Student: The target is the bacterial bacillithiol system redox-active protein YtxJ: MGLFSRNKSKPEAKPIKVWNELSSIEQLNELVVAAQDKPVVIFKHSTRCGISSMAWNSFRNNWTSEDTLADVYVLDLLNHRDVSNEITEVTGVYHQSPQAIVLKGAEVIYEATHSGIDARQIESILRKR

The starting minibinder is: QSEIEEEIEEIIREIKEAYKRGRSPRSTFRVLILMAQVLAKITGDRKAAAKAFEKLQKKFRKMDSKEQKKFLKKMMKELKKLKKKKSQ

Predicted structure:
Amino acid sequence: MGLFSRNKSKPEAKPIKVWNELSSIEQLNELVVAAQDKPVVIFKHSTRCGISSMAWNSFRNNWTSEDTLADVYVLDLLNHRDVSNEITEVTGVYHQSPQAIVLKGAEVIYEATHSGIDARQIESILRKR
Amino acid sequence: QSEIEEEIEEIIREIKEAYKRGRSPRSTFRVLILMAQVLAKITGDRKAAAKAFEKLQKKFRKMDSKEQKKFLKKMMKELKKLKKKKSQ
């Protein structure tokens, strides 16, 4: 009975939260430093926009890696414009919505917007190093 | 230790490129990130390094290009001193 209740076909082997919320400039500066140890994905999401929601859902559905590959953060653009502006200043990446930016070490190694956001491509890049 | 030395060498290369070519904000931004990451490794304190990075970013953005050059030279000198102390 105990073995059957640990059904390995359940995706719950993945953490319930595959992502974190990015909500402050202080938090952004911390993750920039942390990127030296583990890659960071920032997904800029316009939470009242259907297109942005579809892109975010598609991103999450296609992200199959364990938590060890990268830390994933979602930014609510409607409530945290100051953080969005700071990302532009810190990364030099022109703001778009939706947009995914990947930091590894001190480098932006991936940036894409809207339909160009590809979770599998990000995972492939990260697995190369 | 060799990882820290490699990162400091990377910062020196980025500073030289910034001086030489008047490079994009992305190049300048990367130098500040590298400095913060090296500081975190030397001190073992990521929170303190993130706070220092925040202050450096704010200060750097208010500088003109001459002030930025002077600041980067000063920071490079300080990093070399920290590298020497850490290796001893």

Every structure and binding outcome here is a prediction from modelling, not a measurement.

Is R46L/Q57K a gain-of-affinity change to the binder?

Tutor: Yes, predicted affinity improves, making this the baseline. Binder L46 gives up arginine's salt bridge to target D37 and packs against target E30 and A34. Binder K57, where glutamine only grazed target V90, hydrogen-bonds to target N29 and pairs with target E86. That charge pairing plausibly helps, though neither substitution is isolated.

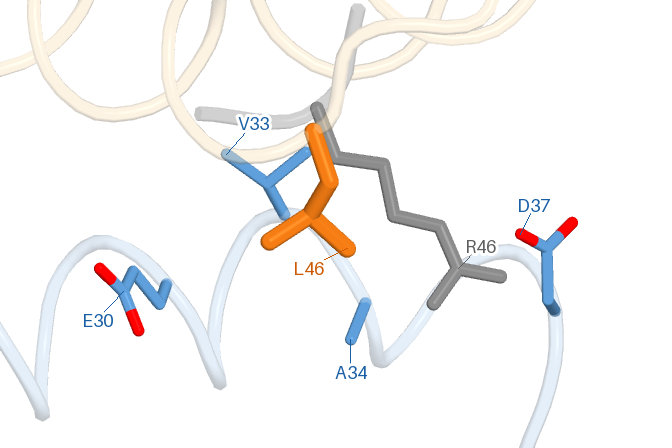
R46L beside target E30, V33, A34 and D37, with the old side chain gray, the new orange and target residues blue. In every panel, a dashed line is a polar contact in that particular model; some don't hold up in repeat predictions, and the text doesn't count them.

Student: What does A36E/R61I do to complex formation?

Tutor: It is predicted to be strongly disfavoured, with no reliable bound structure. Isoleucine cannot replace binder R61's salt bridges to target E86 and E89, and binder position 36 puts a charge near hydrophobic target V33. Either could be responsible.

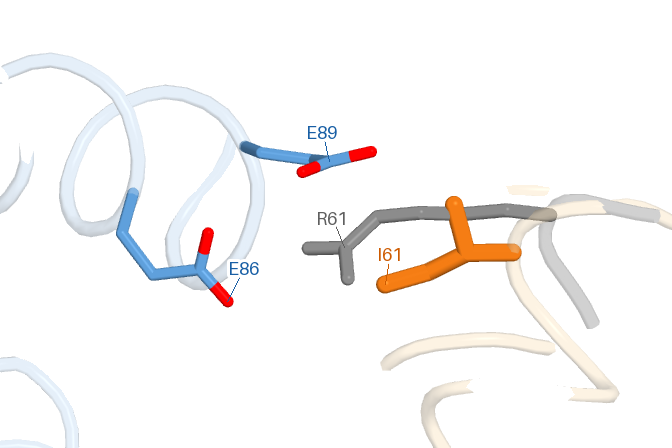
R61I overlaid on the earlier pose, with target E86 and E89.

Student: Is the P25Y variant worse at binding than the baseline?

Tutor: No, they are predicted to be comparable. Tyrosine reaches target E89 and G92, where proline had no steady contact, but brings no evident benefit. The baseline stays.

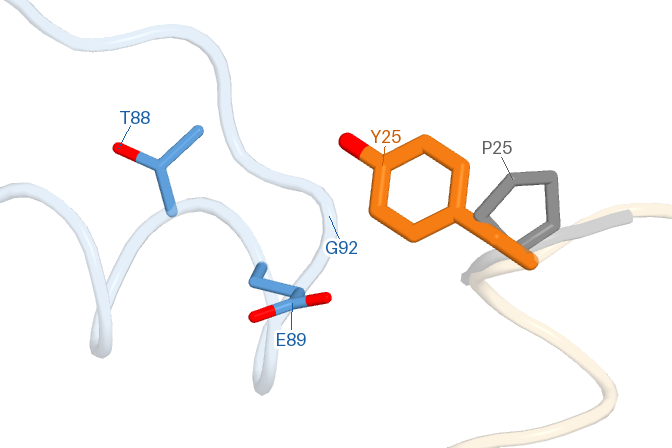
P25Y near target T88, E89 and G92.

Student: Which direction does binding move with E7Q/R26Q/A49G?

Tutor: Upward in the predictions, so all three carry forward. Binder Q7 hydrogen-bonds to target Q36, which glutamate hardly reached. Binder Q26 stays against target G92 but loses arginine's hydrogen bond to the target T91 backbone. Binder position 49 still only brushes target V33. The new amide pairing may contribute, but the credit cannot be divided.

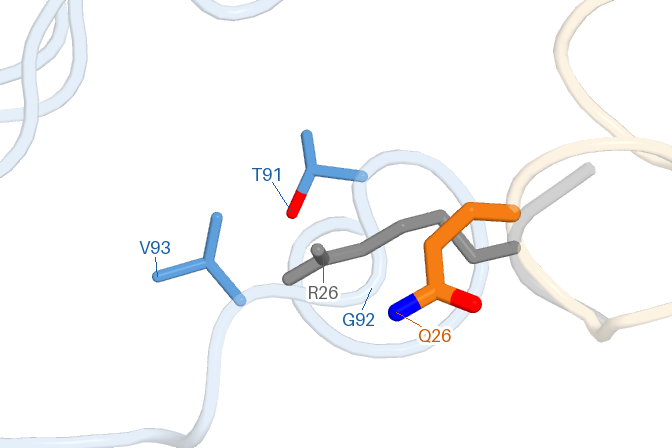
R26Q near target T91, G92 and V93.

Student: Would the binder bind better or worse after R30H/E54K/R61E?

Tutor: Worse, according to the model. Binder H30 contacts target A106 and E107 but lacks arginine's salt bridge to the latter. Binder K54 loses glutamate's hydrogen bond to target N29, and binder E61 replaces two salt bridges with a like charge near target E89. Poorer charge matching is a likely cause.

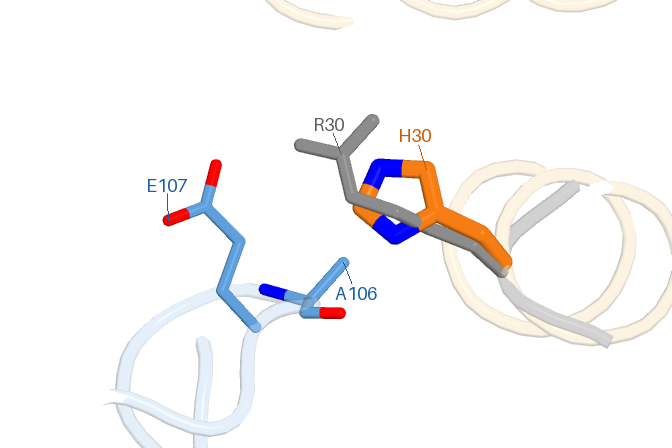
R30H beside target A106 and E107.

Student: Does A50N/F53Y reduce affinity?

Tutor: Yes, predicted affinity falls sharply. Binder position 50 keeps target E30 but loses target N29, while the ring at binder 53 trades target V90 for V33. Binder E54 also loses its hydrogen bond. Larger, more polar side chains may fit this patch poorly.

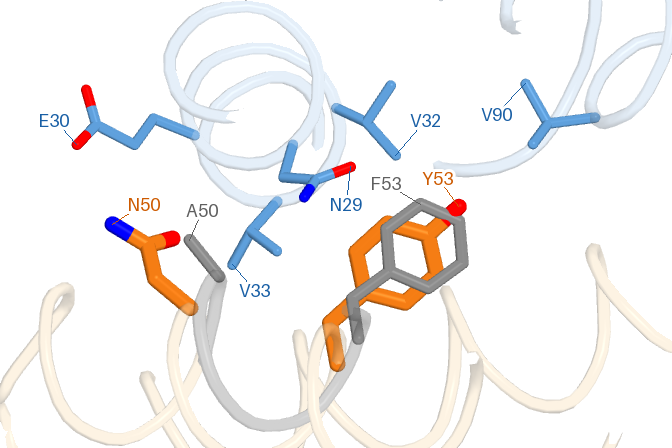
A50N and F53Y with target N29, E30, V32, V33 and V90.

Student: Is Q37L/K57D/R61V a gain-of-affinity change?

Tutor: No, predicted affinity drops steeply, and no dependable pose emerges. Leucine cannot make binder Q37's side-chain hydrogen bonds to the target backbone at V32 and G105. The other substitutions remove both positive charges facing target E86 and add a negative one. Any of these could matter.

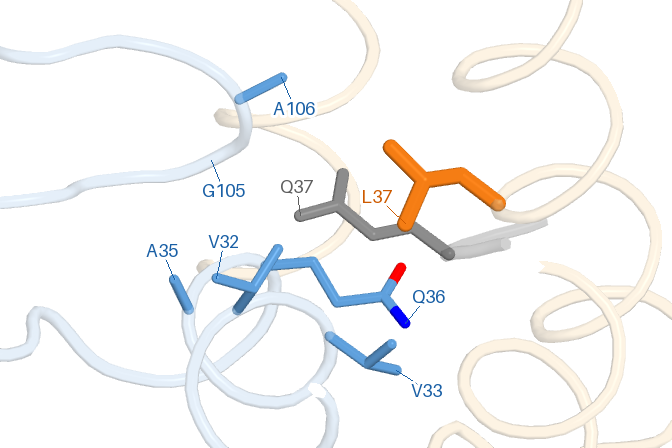
Q37L overlaid on the earlier pose, with target V32, V33, Q36 and G105.

Student: How does K70A affect complex formation?

Tutor: It is predicted to leave it unaffected. Neither side chain at this position in the binder's fourth helix steadily touches the target. The baseline keeps lysine.

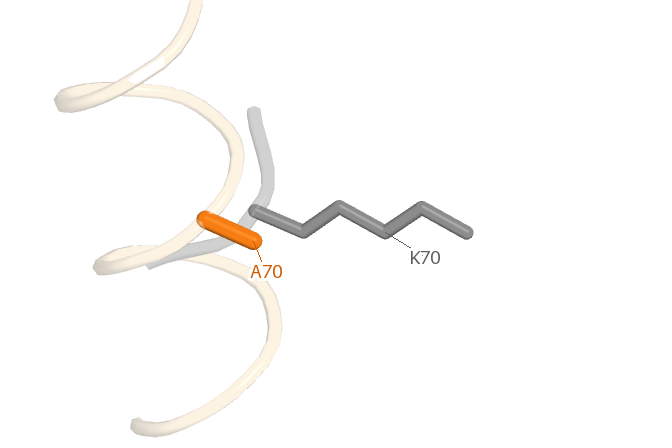
K70A, with no target residue close enough to draw.

Student: Is the F29M variant worse than the baseline?

Tutor: No, it is predicted to bind better and becomes the baseline. Binder M29 lies against target E89 and V90, just as phenylalanine did, so the contacts don't explain the gain. Perhaps a flexible hydrophobic chain fits more comfortably than a rigid ring.

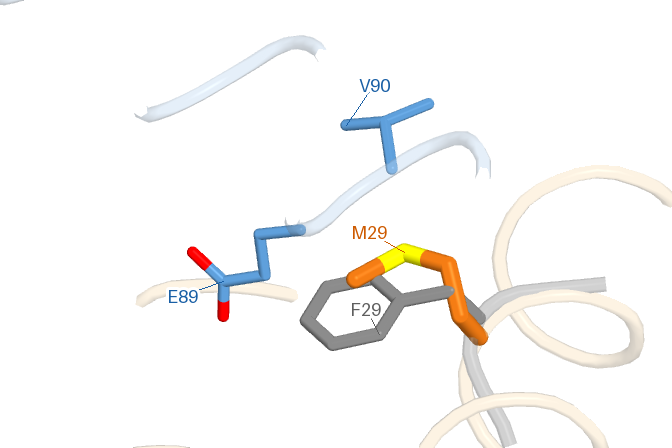
F29M against target E89 and V90.

Student: Which way does binding move with I11L/P25Y?

Tutor: Downward, in the model. Binder Y25 now hydrogen-bonds to target E89, while binder position 11 has no steady target contact either way. Since P25Y alone was neutral on an earlier baseline, I11L or the combination may be responsible. Binder E3 also comes near target D37, a possible repulsion.

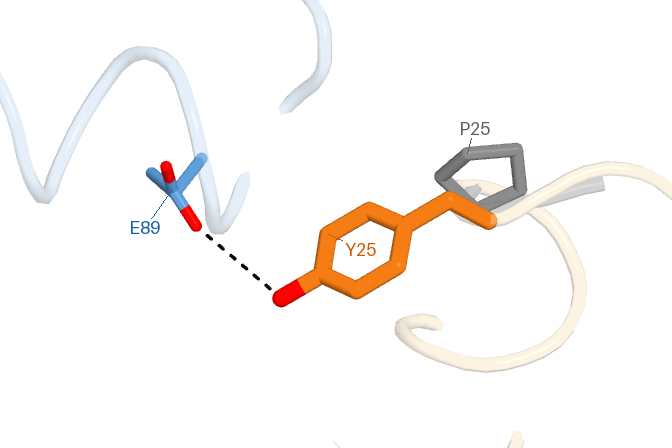
P25Y beside target E89.

Student: Would binding be better or worse after A50T/F60L?

Tutor: Worse, the predictions suggest. Binder T50 touches target N29 and E30 as alanine did, but binder E54 loses its hydrogen bond to target N29. Binder position 60 stays off the interface. Branched threonine may crowd the site, or leucine may alter the binder's own packing.

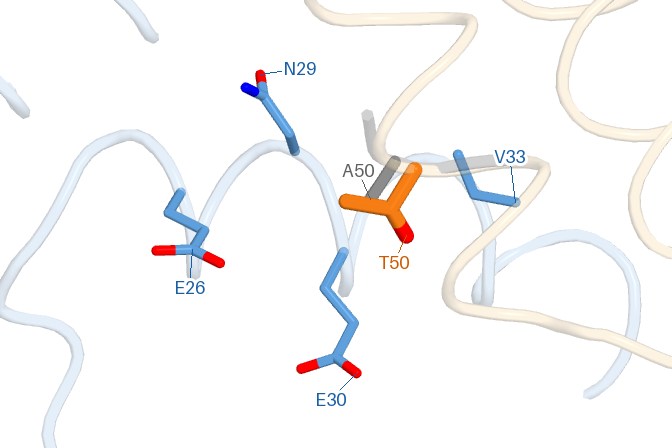
A50T near target E26, N29, E30 and V33.

Student: Does K47Q/F53M reduce affinity?

Tutor: Yes, modelled affinity decreases. Binder position 47 only skims target E30 before and after. Binder M53 keeps target V32 and V90 but loses target N29, suggesting that phenylalanine's broad ring covers this patch better, though the substitution is not isolated.

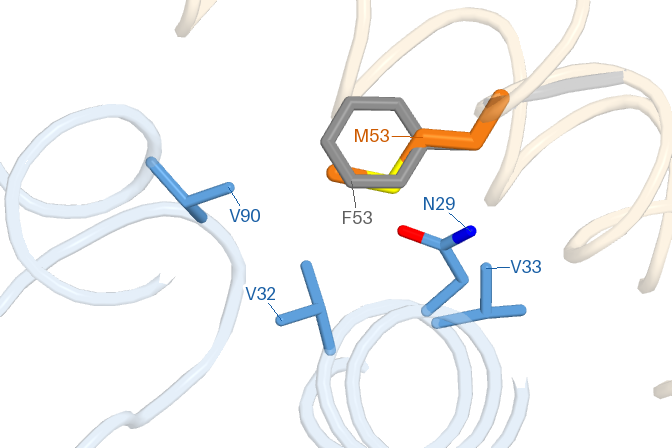
F53M with target N29, V32, V33 and V90.

Student: Is K83T a gain-of-affinity substitution?

Tutor: No, predicted affinity is essentially unchanged, and the baseline stands. Binder position 83 makes no lasting target contact with either side chain.

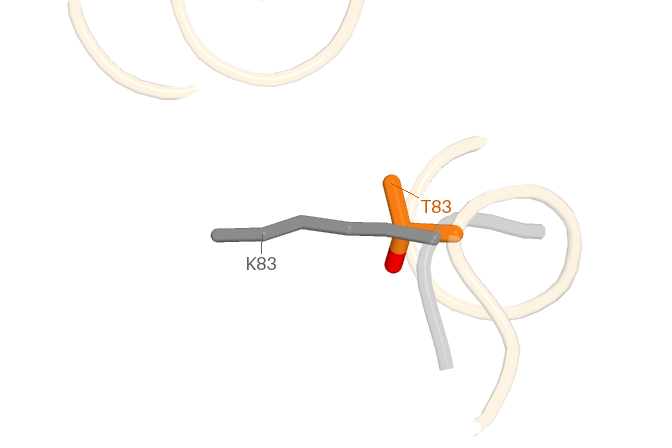
K83T, with no target residue within drawing range.

Student: What is the outcome of A36D/K41R for complex formation?

Tutor: It is predicted to be heavily disfavoured, leaving no trustworthy pose. Arginine could in principle preserve binder K41's salt bridge to target D37. Suspicion therefore leans toward the acid near target V33, echoing A36E, although neither acid appears alone.

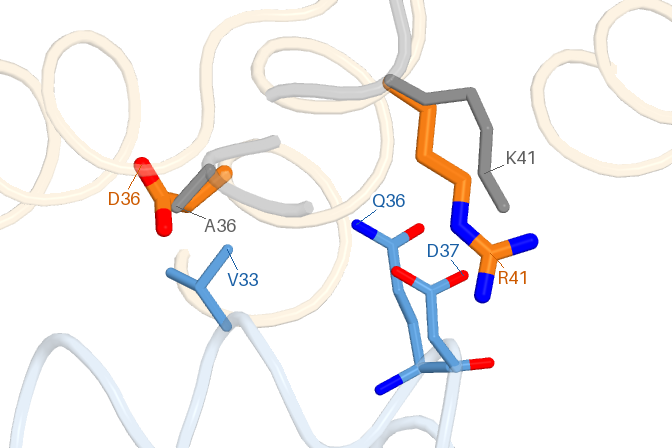
A36D and K41R overlaid on the earlier pose, with target V33, Q36 and D37.

Student: Is the E9L/A50T/F60L variant worse than the baseline?

Tutor: Yes, it is predicted to be worse. Binder positions 9 and 60 make no steady target contact, and binder T50 again meets target N29 and E30. This time binder E54 keeps its hydrogen bond, so losing that bond cannot explain both A50T/F60L results.

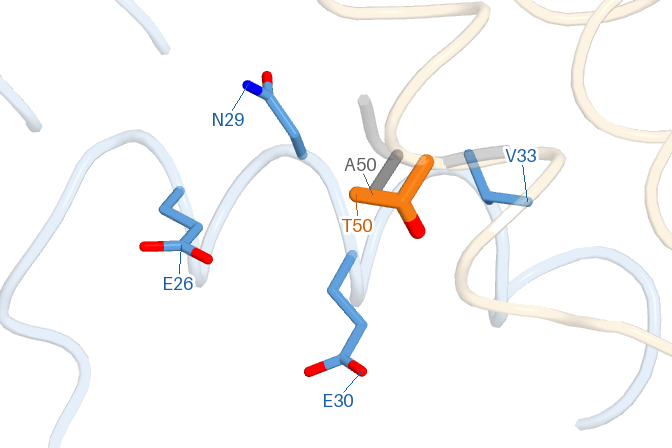
A50T alongside target E26, N29, E30 and V33.

Student: Where does binding go with K41Y/F53K?

Tutor: Far downward in the predictions, with no credible pose. Tyrosine removes the charge that paired binder K41 with target D37. Lysine at binder 53 puts a charge where phenylalanine covered target V32 and V90, which is probably costly.

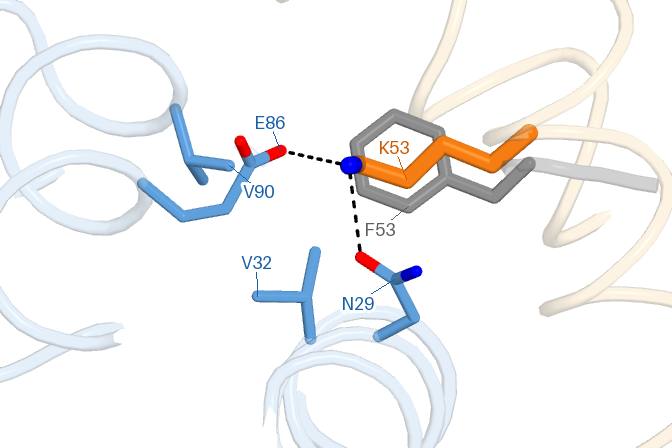
F53K with target N29, V32, E86 and V90.

Student: Would the binder bind better or worse after E5D?

Tutor: Neither; predicted binding is similar. This shortens an acidic side chain in the binder's first helix that has no steady target contact, and the baseline is retained.

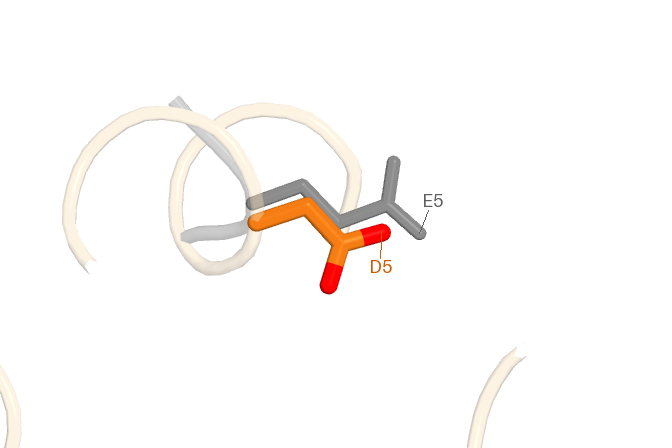
E5D, with no target residue near enough to show.

Student: Which design is best overall?

Tutor: The one carrying E7Q/R26Q/F29M/R46L/A49G/Q57K, predicted to bind far better than the start: QSEIEEQIEEIIREIKEAYKRGRSPQSTMRVLILMAQVLAKITGDLKAGAKAFEKLKKKFRKMDSKEQKKFLKKMMKELKKLKKKKSQ

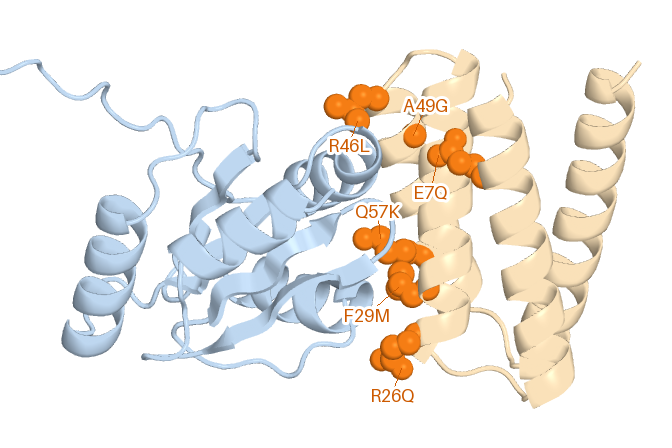
The final complex, with the target pale blue, the binder pale orange and changed side chains as orange spheres.

Student: What does this target want from a binder?

Tutor: The predictions favor a hydrophobic centre with polar and positive groups around it, mostly from the binder's second and third helices. Binder M29, I33, L34, L46 and F53 cover target V32, V33, A34, V90 and A106. Positive binder R30 faces target E107, K41 faces target D37, and K57 and R61 face the target's E86 and E89 patch. Binder Q7 and Q37 supply amides for hydrogen bonds to target Q36 and the nearby backbone.

They favor keeping alanine at binder 36 and 50 and phenylalanine at 53, and avoiding acids at 36, 57 and 61 or loss of the positive charges. Most of this is inferred from grouped substitutions; only F29M is an isolated predicted gain.